# Side-chain swaps in a minibinder against an FCB group four helix bundle protein

Target, a four helix bundle protein from the FCB group: MRQNDLLIRTFTFGVNCLKFLRILPNDPEGKLIRFQLGKSATSIGANYEESQTGSSKADFKNKVKIALREARESNFWLRVLEKLDGYDSEEFKALLNESNELKNILATIVNNTKL

Starting binder, 69 residues: MTKKEKLKKAVEEFAEEAKEILKDKPIEEASEEEKERLGRLYKAIADLMGEELTLEEAIDAIEVMFGLN

The two are predicted to dock like this:
């Protein structure tokens, strides 16, 4: 996958998560997940974009590691939602799948970036 | 209780404790005891998800989760 494609893909994931998160109820668990997943999902693209403007290979790897951590958290909360009632739409399934794919892609980039 | 009901309760308890502890201070200013309470609650969620975390790993996770990065 080209780096430009991943920029678009990570940005789009964050936006789509924000749209989906509007449906969560306003109880304590819904408020927690809305805020934490909203933050983590949008942070993937933010950190990946920052990695593209870095001045060194070490800086690139560090920024991608941060994006990976955010993708892992996003995937965690989406997996939690999957196990709760009422989250089985095609939109939701697509977000869950994308979070896992982004996590795997970012992990591969980190592993392949030798210092 | 079903596994779903246990998970819902665990997430609710974590959310309530996080709200209470962090209402007037950042995670960096929380006491070690408060961080330990959040870590144990987060670990309970992770256990229900089939992920094995030590308490130390769970505390590290909540510090990252609620921190500025």
């Amino acid at each position: 996958m080209r780096q430009n494609d991943l920029l678009i893909r990570t940005f789009t994931f964050g936006v789509n998560c924000l749209k989906f998160l509007r449906i969560l109820p306003n109880d304590p668990e819904g408020k927690l997940i809305r805020f934490q997943l909203g933050k983590s999902a949008t942070s993937i693209g933010a950190n990946y974009e920052e990695s593209q403007t870095g001045s060194s290979k070490a800086d690139f790897k560090n920024k991608v590691k941060i994006a990976l951590r955010e993708a892992r958290e996003s995937n965690f909360w989406l997996r939690v939602l999957e196990k709760l009632d009422g989250y089985d739409s095609e939109e939701f399934k697509a977000l869950l799948n994308e979070s896992n794919e982004l996590k795997n892609i970012l992990a591969t980039i980190v592993n392949n970036t030798k210092l | 209780m079903t596994k779903k009901e246990k998970l819902k309760k665990a997430v609710e308890e974590f959310a309530e404790e996080a709200k209470e502890i962090l209402k007037d201070k950042p995670i960096e200013e929380a006491s070690e005891e408060e961080k330990e309470r959040l870590g144990r609650l987060y670990k309970a969620i992770a256990d229900l998800m089939g992920e094995e975390l030590t308490l130390e790993e769970a505390i590290d996770a909540i510090e990252v989760m609620f921190g500025l990065n």

The site was mostly helical and drew on two stretches of the target, D27 to K39 and R69 to D85. Target residues P28, L32, I33, F76, W77, V80 and L84 offered nonpolar surface, with charged residues such as E29, R69, R79 and D85 alongside.

In the starting design, binder helix 1 laid L7, V11, F14 and A15 across the site. Helix 2 met target F76 through Y42, I45 and M49, and helix 3 contributed V64, M65 and F66. All structures and binding effects described here came from a predictive model, with none measured in a laboratory. Each mutant was built on the best design so far, called the incumbent, and compared with it.

## A15V

Modeling suggested that, upon the A15V swap, the binder lost much of its affinity for the target. In helix 1, A15 had rested against target P28 and L32, whereas the mutant could not be placed on the target with confidence. Valine's branched side chain probably needed more room than this spot offered. The starting design remained the incumbent.

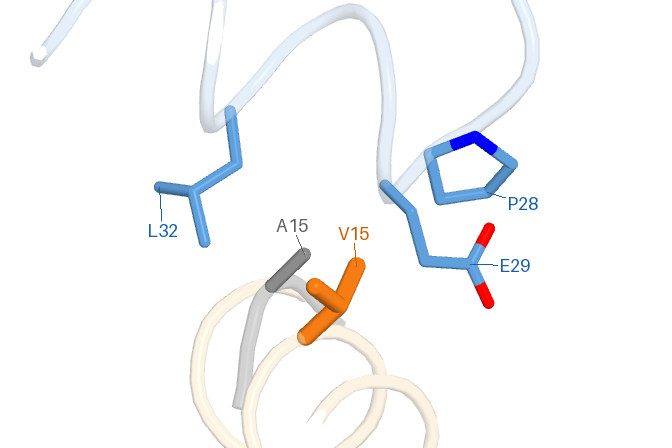
Binder swap A15V near target P28, E29 and L32, with the old side chain gray, the new one orange and target residues blue. Only one of the repeated predictions is pictured each time, with dashes for its possible hydrogen bonds; the description keeps to bonds found in a majority of the models.

## L7M

Of the incumbent and the L7M mutant, the better predicted binder was the incumbent. Methionine at this helix 1 position touched target V80, K83 and L84, just as leucine had. Binder K8 gained a salt bridge to target D27, but binder M49 and E51 stopped packing against target K83 and F76, respectively. The longer, more flexible side chain may have shifted how the binder sat.

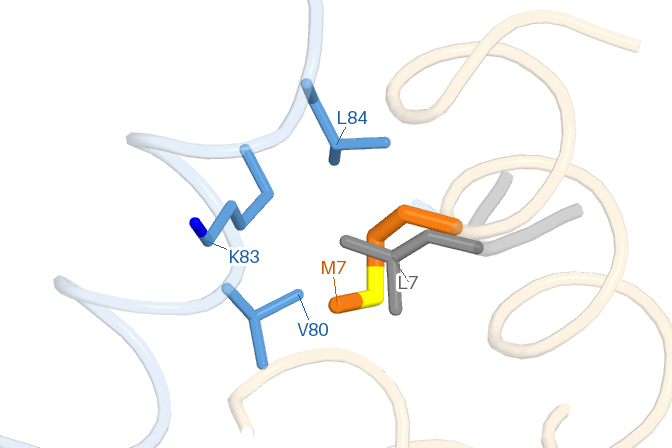
Binder swap L7M beside target V80, K83 and L84.

## A46E

After A46E, the binder was predicted to bind far more loosely, and the swap was dropped. In helix 2, A46 had only grazed target F76. Glutamate pressed against that ring, while binder L7, E16 and E51 lost their packing with target V80, P28 and F76, respectively. A larger, charged group beside an aromatic ring plausibly gave up water and displaced more useful contacts.

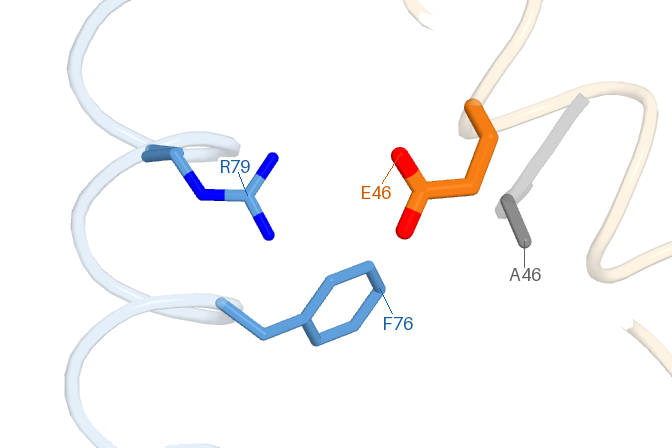
Binder swap A46E with target F76 and R79.

## E16N and Y42F

In this model, E16N and Y42F together appeared to leave the binder better at binding the target, and this mutant became the incumbent. Residue 16 in helix 1 still touched target P28, residue 42 in helix 2 still lay against target F76 and W77, and binder K4 added a contact with target L84.

Removing the tyrosine hydroxyl may have suited the aromatic patch, and removing a negative charge may have helped near target D27 and E29. Neither swap was tested alone, so the credit could not be divided.

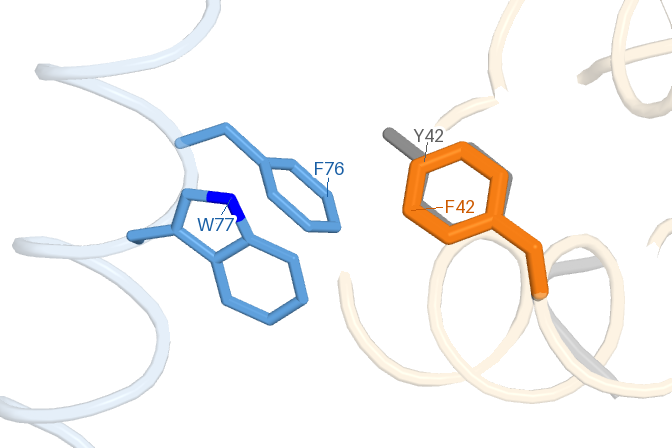
Binder swap Y42F against target F76 and W77.

## V64N

Modeling suggested that the binder gained affinity upon V64N, which was carried forward with E16N and Y42F. Both the old and new side chains in helix 3 lay against target R69, so the contacts did not explain the gain. A polar amide may simply be a better neighbor for arginine than a nonpolar valine.

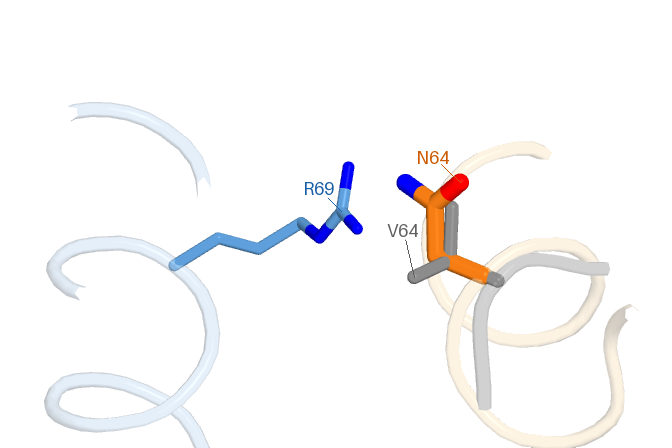
Binder swap V64N next to target R69.

## F14R

Between the incumbent and the F14R mutant, the incumbent was by far the better predicted binder. F14 had reached from helix 1 to target L32 and W77, and with arginine there the model found no reliable arrangement of the complex. The swap probably both removed aromatic packing and forced a charge into a hydrophobic patch.

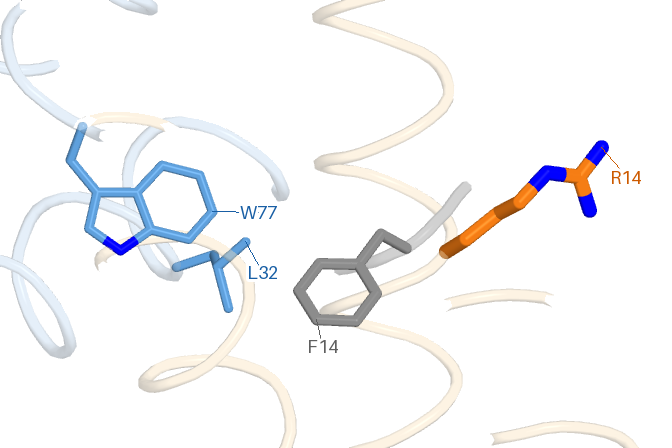
Binder swap F14R, with the mutant laid onto the earlier design's pose, near target L32 and W77.

## F42M

After F42M, the binder was expected to bind more loosely, so F42 stayed. Methionine still reached target F76 and W77 from helix 2, but binder L7 came away from target V80 and binder M49 from target F76. A flat, rigid ring probably seated the helix on these aromatic residues better than a flexible chain did.

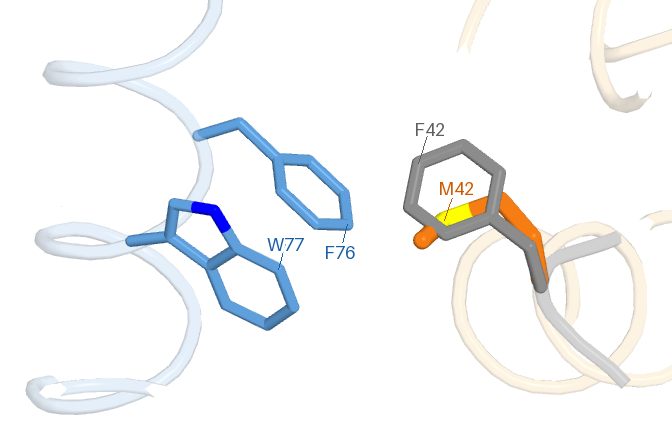
Binder swap F42M with target F76 and W77.

## E12R

In this model, E12R appeared to improve binding, and it joined E16N, Y42F and V64N in the incumbent. In helix 1, E12 had held a negative charge close to target E29. Arginine formed a salt bridge with that glutamate and packed against both it and target P28, while binder V11 regained a contact with target I33. Turning repulsion into attraction was the likely source of the gain.

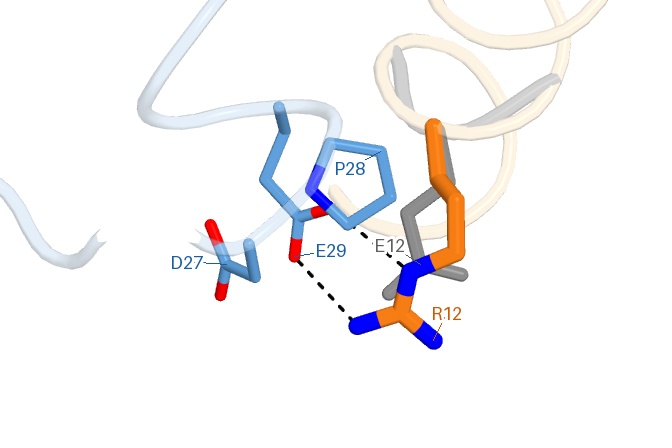
Binder swap E12R near target D27, P28 and E29.

## F14R with R12 in place

Modeling suggested that, when F14R was made on the updated incumbent, the binder lost a great deal of affinity. Once again, the packing of binder F14 against target L32 and W77 gave way to a complex that could not be confidently modeled. The new salt bridge nearby apparently could not compensate, and F14 was kept.

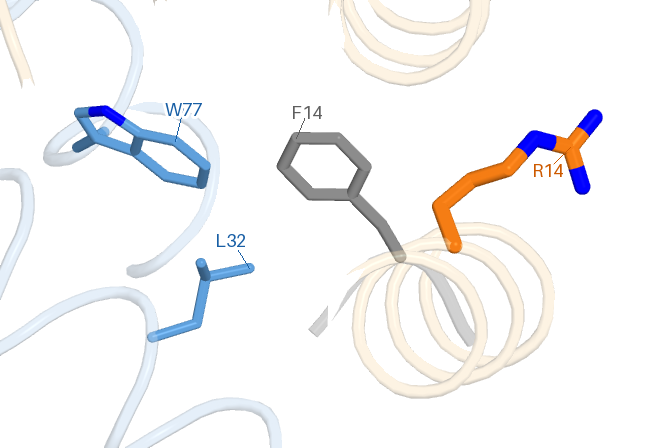
Binder swap F14R beside target L32 and W77.

## A15P and N69D

Of the incumbent and the mutant carrying A15P and N69D, the predictions strongly favored the incumbent. In helix 1, P15 kept alanine's contact with target L32 but lost target P28. At the binder's C-terminus, N69 had brushed target R69 and E70, while D69 made no lasting contact.

Binder R12, F14 and F42 lost packing with target E29, L32 and W77, respectively, though binder K8 picked up target L84 and binder M65 picked up target E73. Proline lacks the backbone NH that a helix uses for hydrogen bonding and may have distorted helix 1, but this mutant could not separate the two swaps.

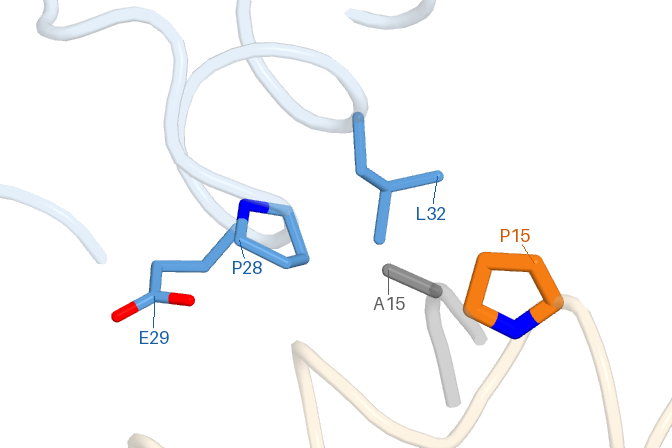
Binder swap A15P with target P28, E29 and L32.

## E51D and F66H

After E51D and F66H, the binder was predicted to bind about as before, and neither swap was adopted. In a binder loop, the shorter D51 preserved the salt bridge to target R79. In helix 3, H66 touched target K39 instead of the L32 and Q36 that phenylalanine had covered. Binder M65 also lost its packing with target Q36 and its backbone hydrogen bond to target K39. These contacts may have been dispensable, or the two swaps may have offset each other.

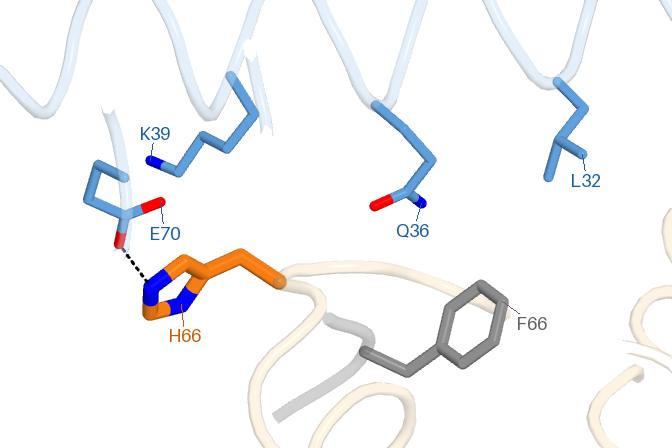
Binder swap F66H among target L32, Q36, K39 and E70.

## K4Q

In this model, K4Q appeared to leave the binder no better or worse at binding, so the incumbent stood. Near the start of helix 1, K4 had formed a salt bridge with target D85, whereas glutamine packed against target L84 and D85. The charge pair was perhaps worth little, as is common where water competes for both partners.

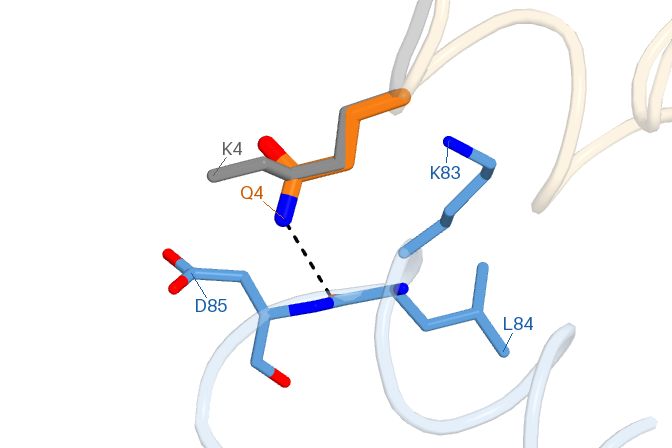
Binder swap K4Q near target K83, L84 and D85.

## L7E and V11Y

Modeling suggested a steep loss of affinity upon L7E and V11Y, and both were discarded. In helix 1, L7 had covered target V80, K83 and L84, and V11 had met target E29 and I33. The mutant had no dependable binding geometry. A charge against nonpolar surface at position 7, too much bulk at position 11, or both could have been responsible.

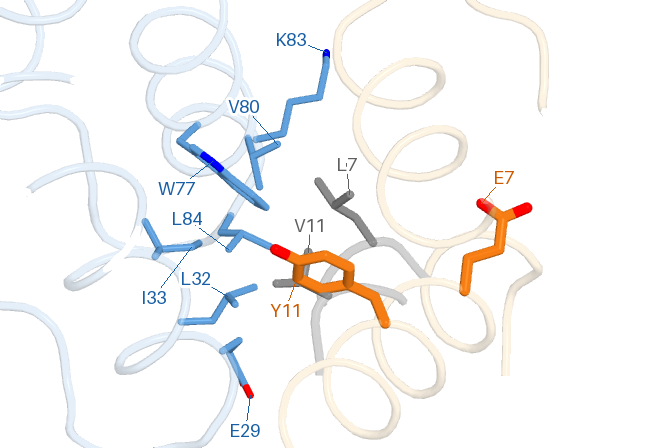
Binder swaps L7E and V11Y, with the mutant laid onto the earlier design's pose, near target E29, L32, I33, W77, V80, K83 and L84.

## A15P alone

Between the incumbent and the single A15P mutant, the incumbent was much the better binder in the model. Proline again touched target L32 without alanine's contact to target P28. Binder N64 gained a hydrogen bond to target E73, but binder F66 left target L32 and Q36.

Proline was therefore enough for a large predicted loss without N69D. Taken with A15V, this suggested that position 15 needed a small residue that favors a helix.

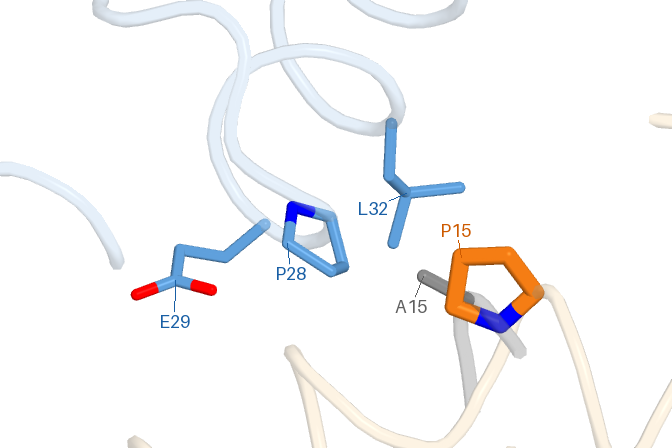
The single binder swap A15P beside target P28, E29 and L32.

## M65H

After M65H, the modeled binder bound more loosely, and methionine was retained. From helix 3, M65 had packed against target Q36 and W77. Histidine kept the backbone hydrogen bond to target K39 but traded that packing for contact and a hydrogen bond with target E73. The new polar interaction apparently did not repay the lost packing.

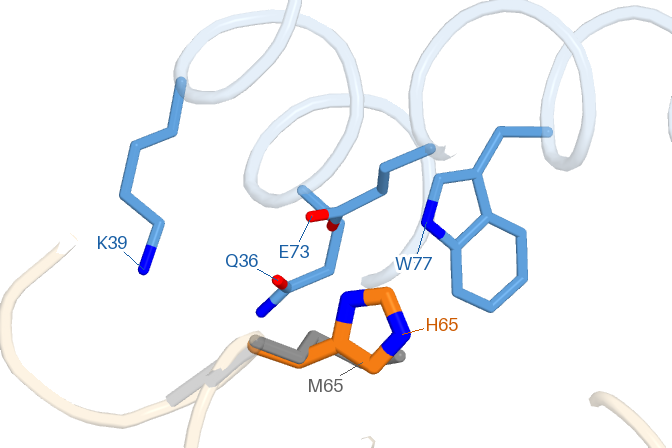
Binder swap M65H with target Q36, K39, E73 and W77.

## K8I

In this model, K8I appeared to make the binder worse at binding the target, and it was not kept. In helix 1, K8 had lain along target E29 and formed a salt bridge with it. Isoleucine touched target L84 instead. A positive charge near the glutamate seemed to be worth more than another hydrophobic contact.

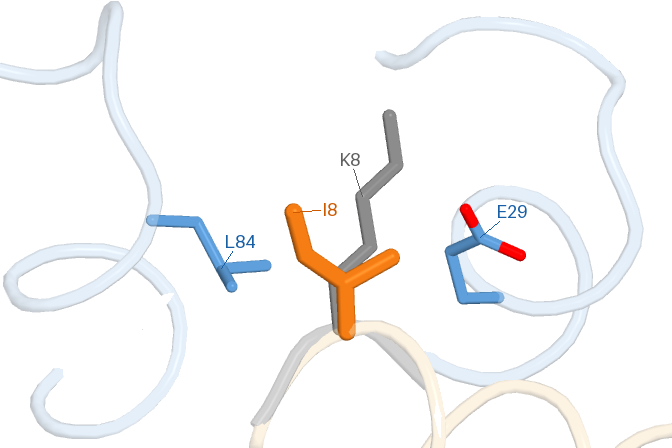
Binder swap K8I with target E29 and L84.

## K4R

Modeling suggested that the binder roughly retained its affinity upon K4R, leaving the incumbent unchanged. Arginine preserved lysine's salt bridge from helix 1 to target D85, and added packing with target L84 and a hydrogen bond to the backbone of target K83. As neither these additions nor the loss of charge in K4Q mattered much, position 4 looked like a tolerant edge of the interface.

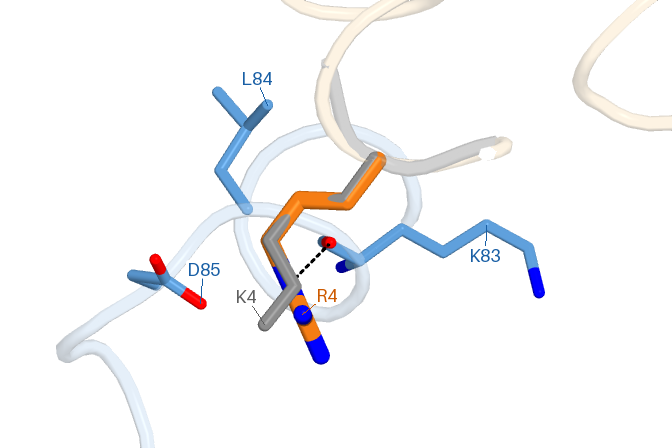
Binder swap K4R beside target K83, L84 and D85.

## R12D

Of the incumbent and the R12D mutant, the incumbent had the better predicted affinity. Aspartate gave up arginine's packing with target P28 and E29, and replaced the salt bridge to E29 with a like charge. Binder V11, next door in helix 1, lost its contact with target I33. This mirrored E12R and supported the inference that charge mattered at position 12.

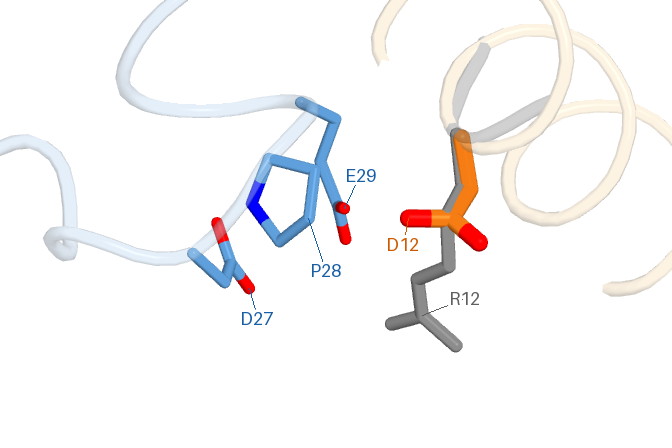
Binder swap R12D near target D27, P28 and E29.

## F14H and F66A

After F14H and F66A, the binder was expected to bind much more loosely, and the incumbent stayed. F14 in helix 1 had contacted target L32 and W77, and F66 in helix 3 had contacted target L32 and Q36. The model could not settle on a trustworthy placement for the mutant. Losing both phenyl rings around target L32 was the probable cause. The F14R results cast suspicion on position 14, but neither of these swaps was isolated.

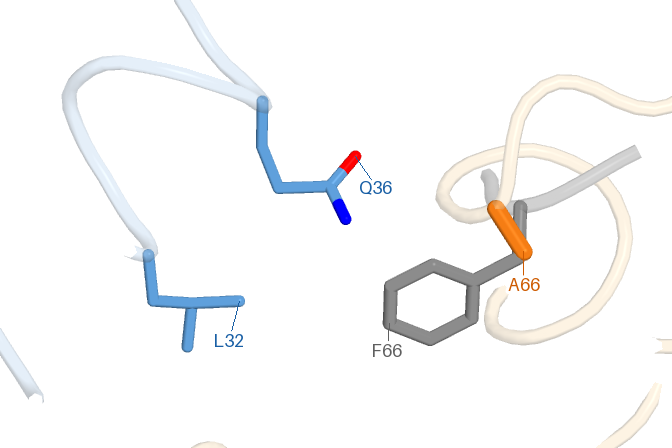
Binder swap F66A with target L32 and Q36.

## Final design: E12R, E16N, Y42F and V64N

The best design overall was the incumbent established by E12R: MTKKEKLKKAVREFANEAKEILKDKPIEEASEEEKERLGRLFKAIADLMGEELTLEEAIDAIENMFGLN

It was predicted to bind far better than the starting design, and its interface was modeled with confidence.

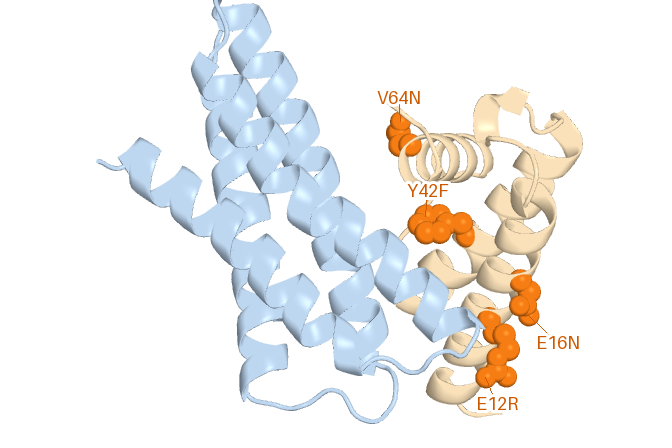
The whole final complex, with the target pale blue, the binder pale orange and the side chains changed by E12R, E16N, Y42F and V64N as orange spheres.

## What the target wanted from a binder

The predictions favored a hydrophobic center, with binder F14 on target L32 and W77 and binder F42 on target F76 and W77. Around these, the binder did best with leucine at 7, a small alanine at 15 and methionine at 65. Binder V11, I45, M49 and F66 completed the packing, though none was changed on its own.

Toward the edges, the predictions favored positive side chains at binder positions 8 and 12, facing target E29, and asparagine over valine at 64, beside target R69. Binder N16 was supported only in combination with F42. Position 4 accepted lysine, glutamine or arginine about equally, and E51D with F66H was tolerated as a pair.

The model disfavored acidic residues at binder positions 12 and 46, arginine at 14, and valine or proline at 15, as well as the pairs L7E with V11Y and F14H with F66A. Methionine at 7 or 42, isoleucine at 8 and histidine at 65 also lowered predicted affinity. Overall, the predictions favored keeping the nonpolar packing intact while matching charge and polarity around it.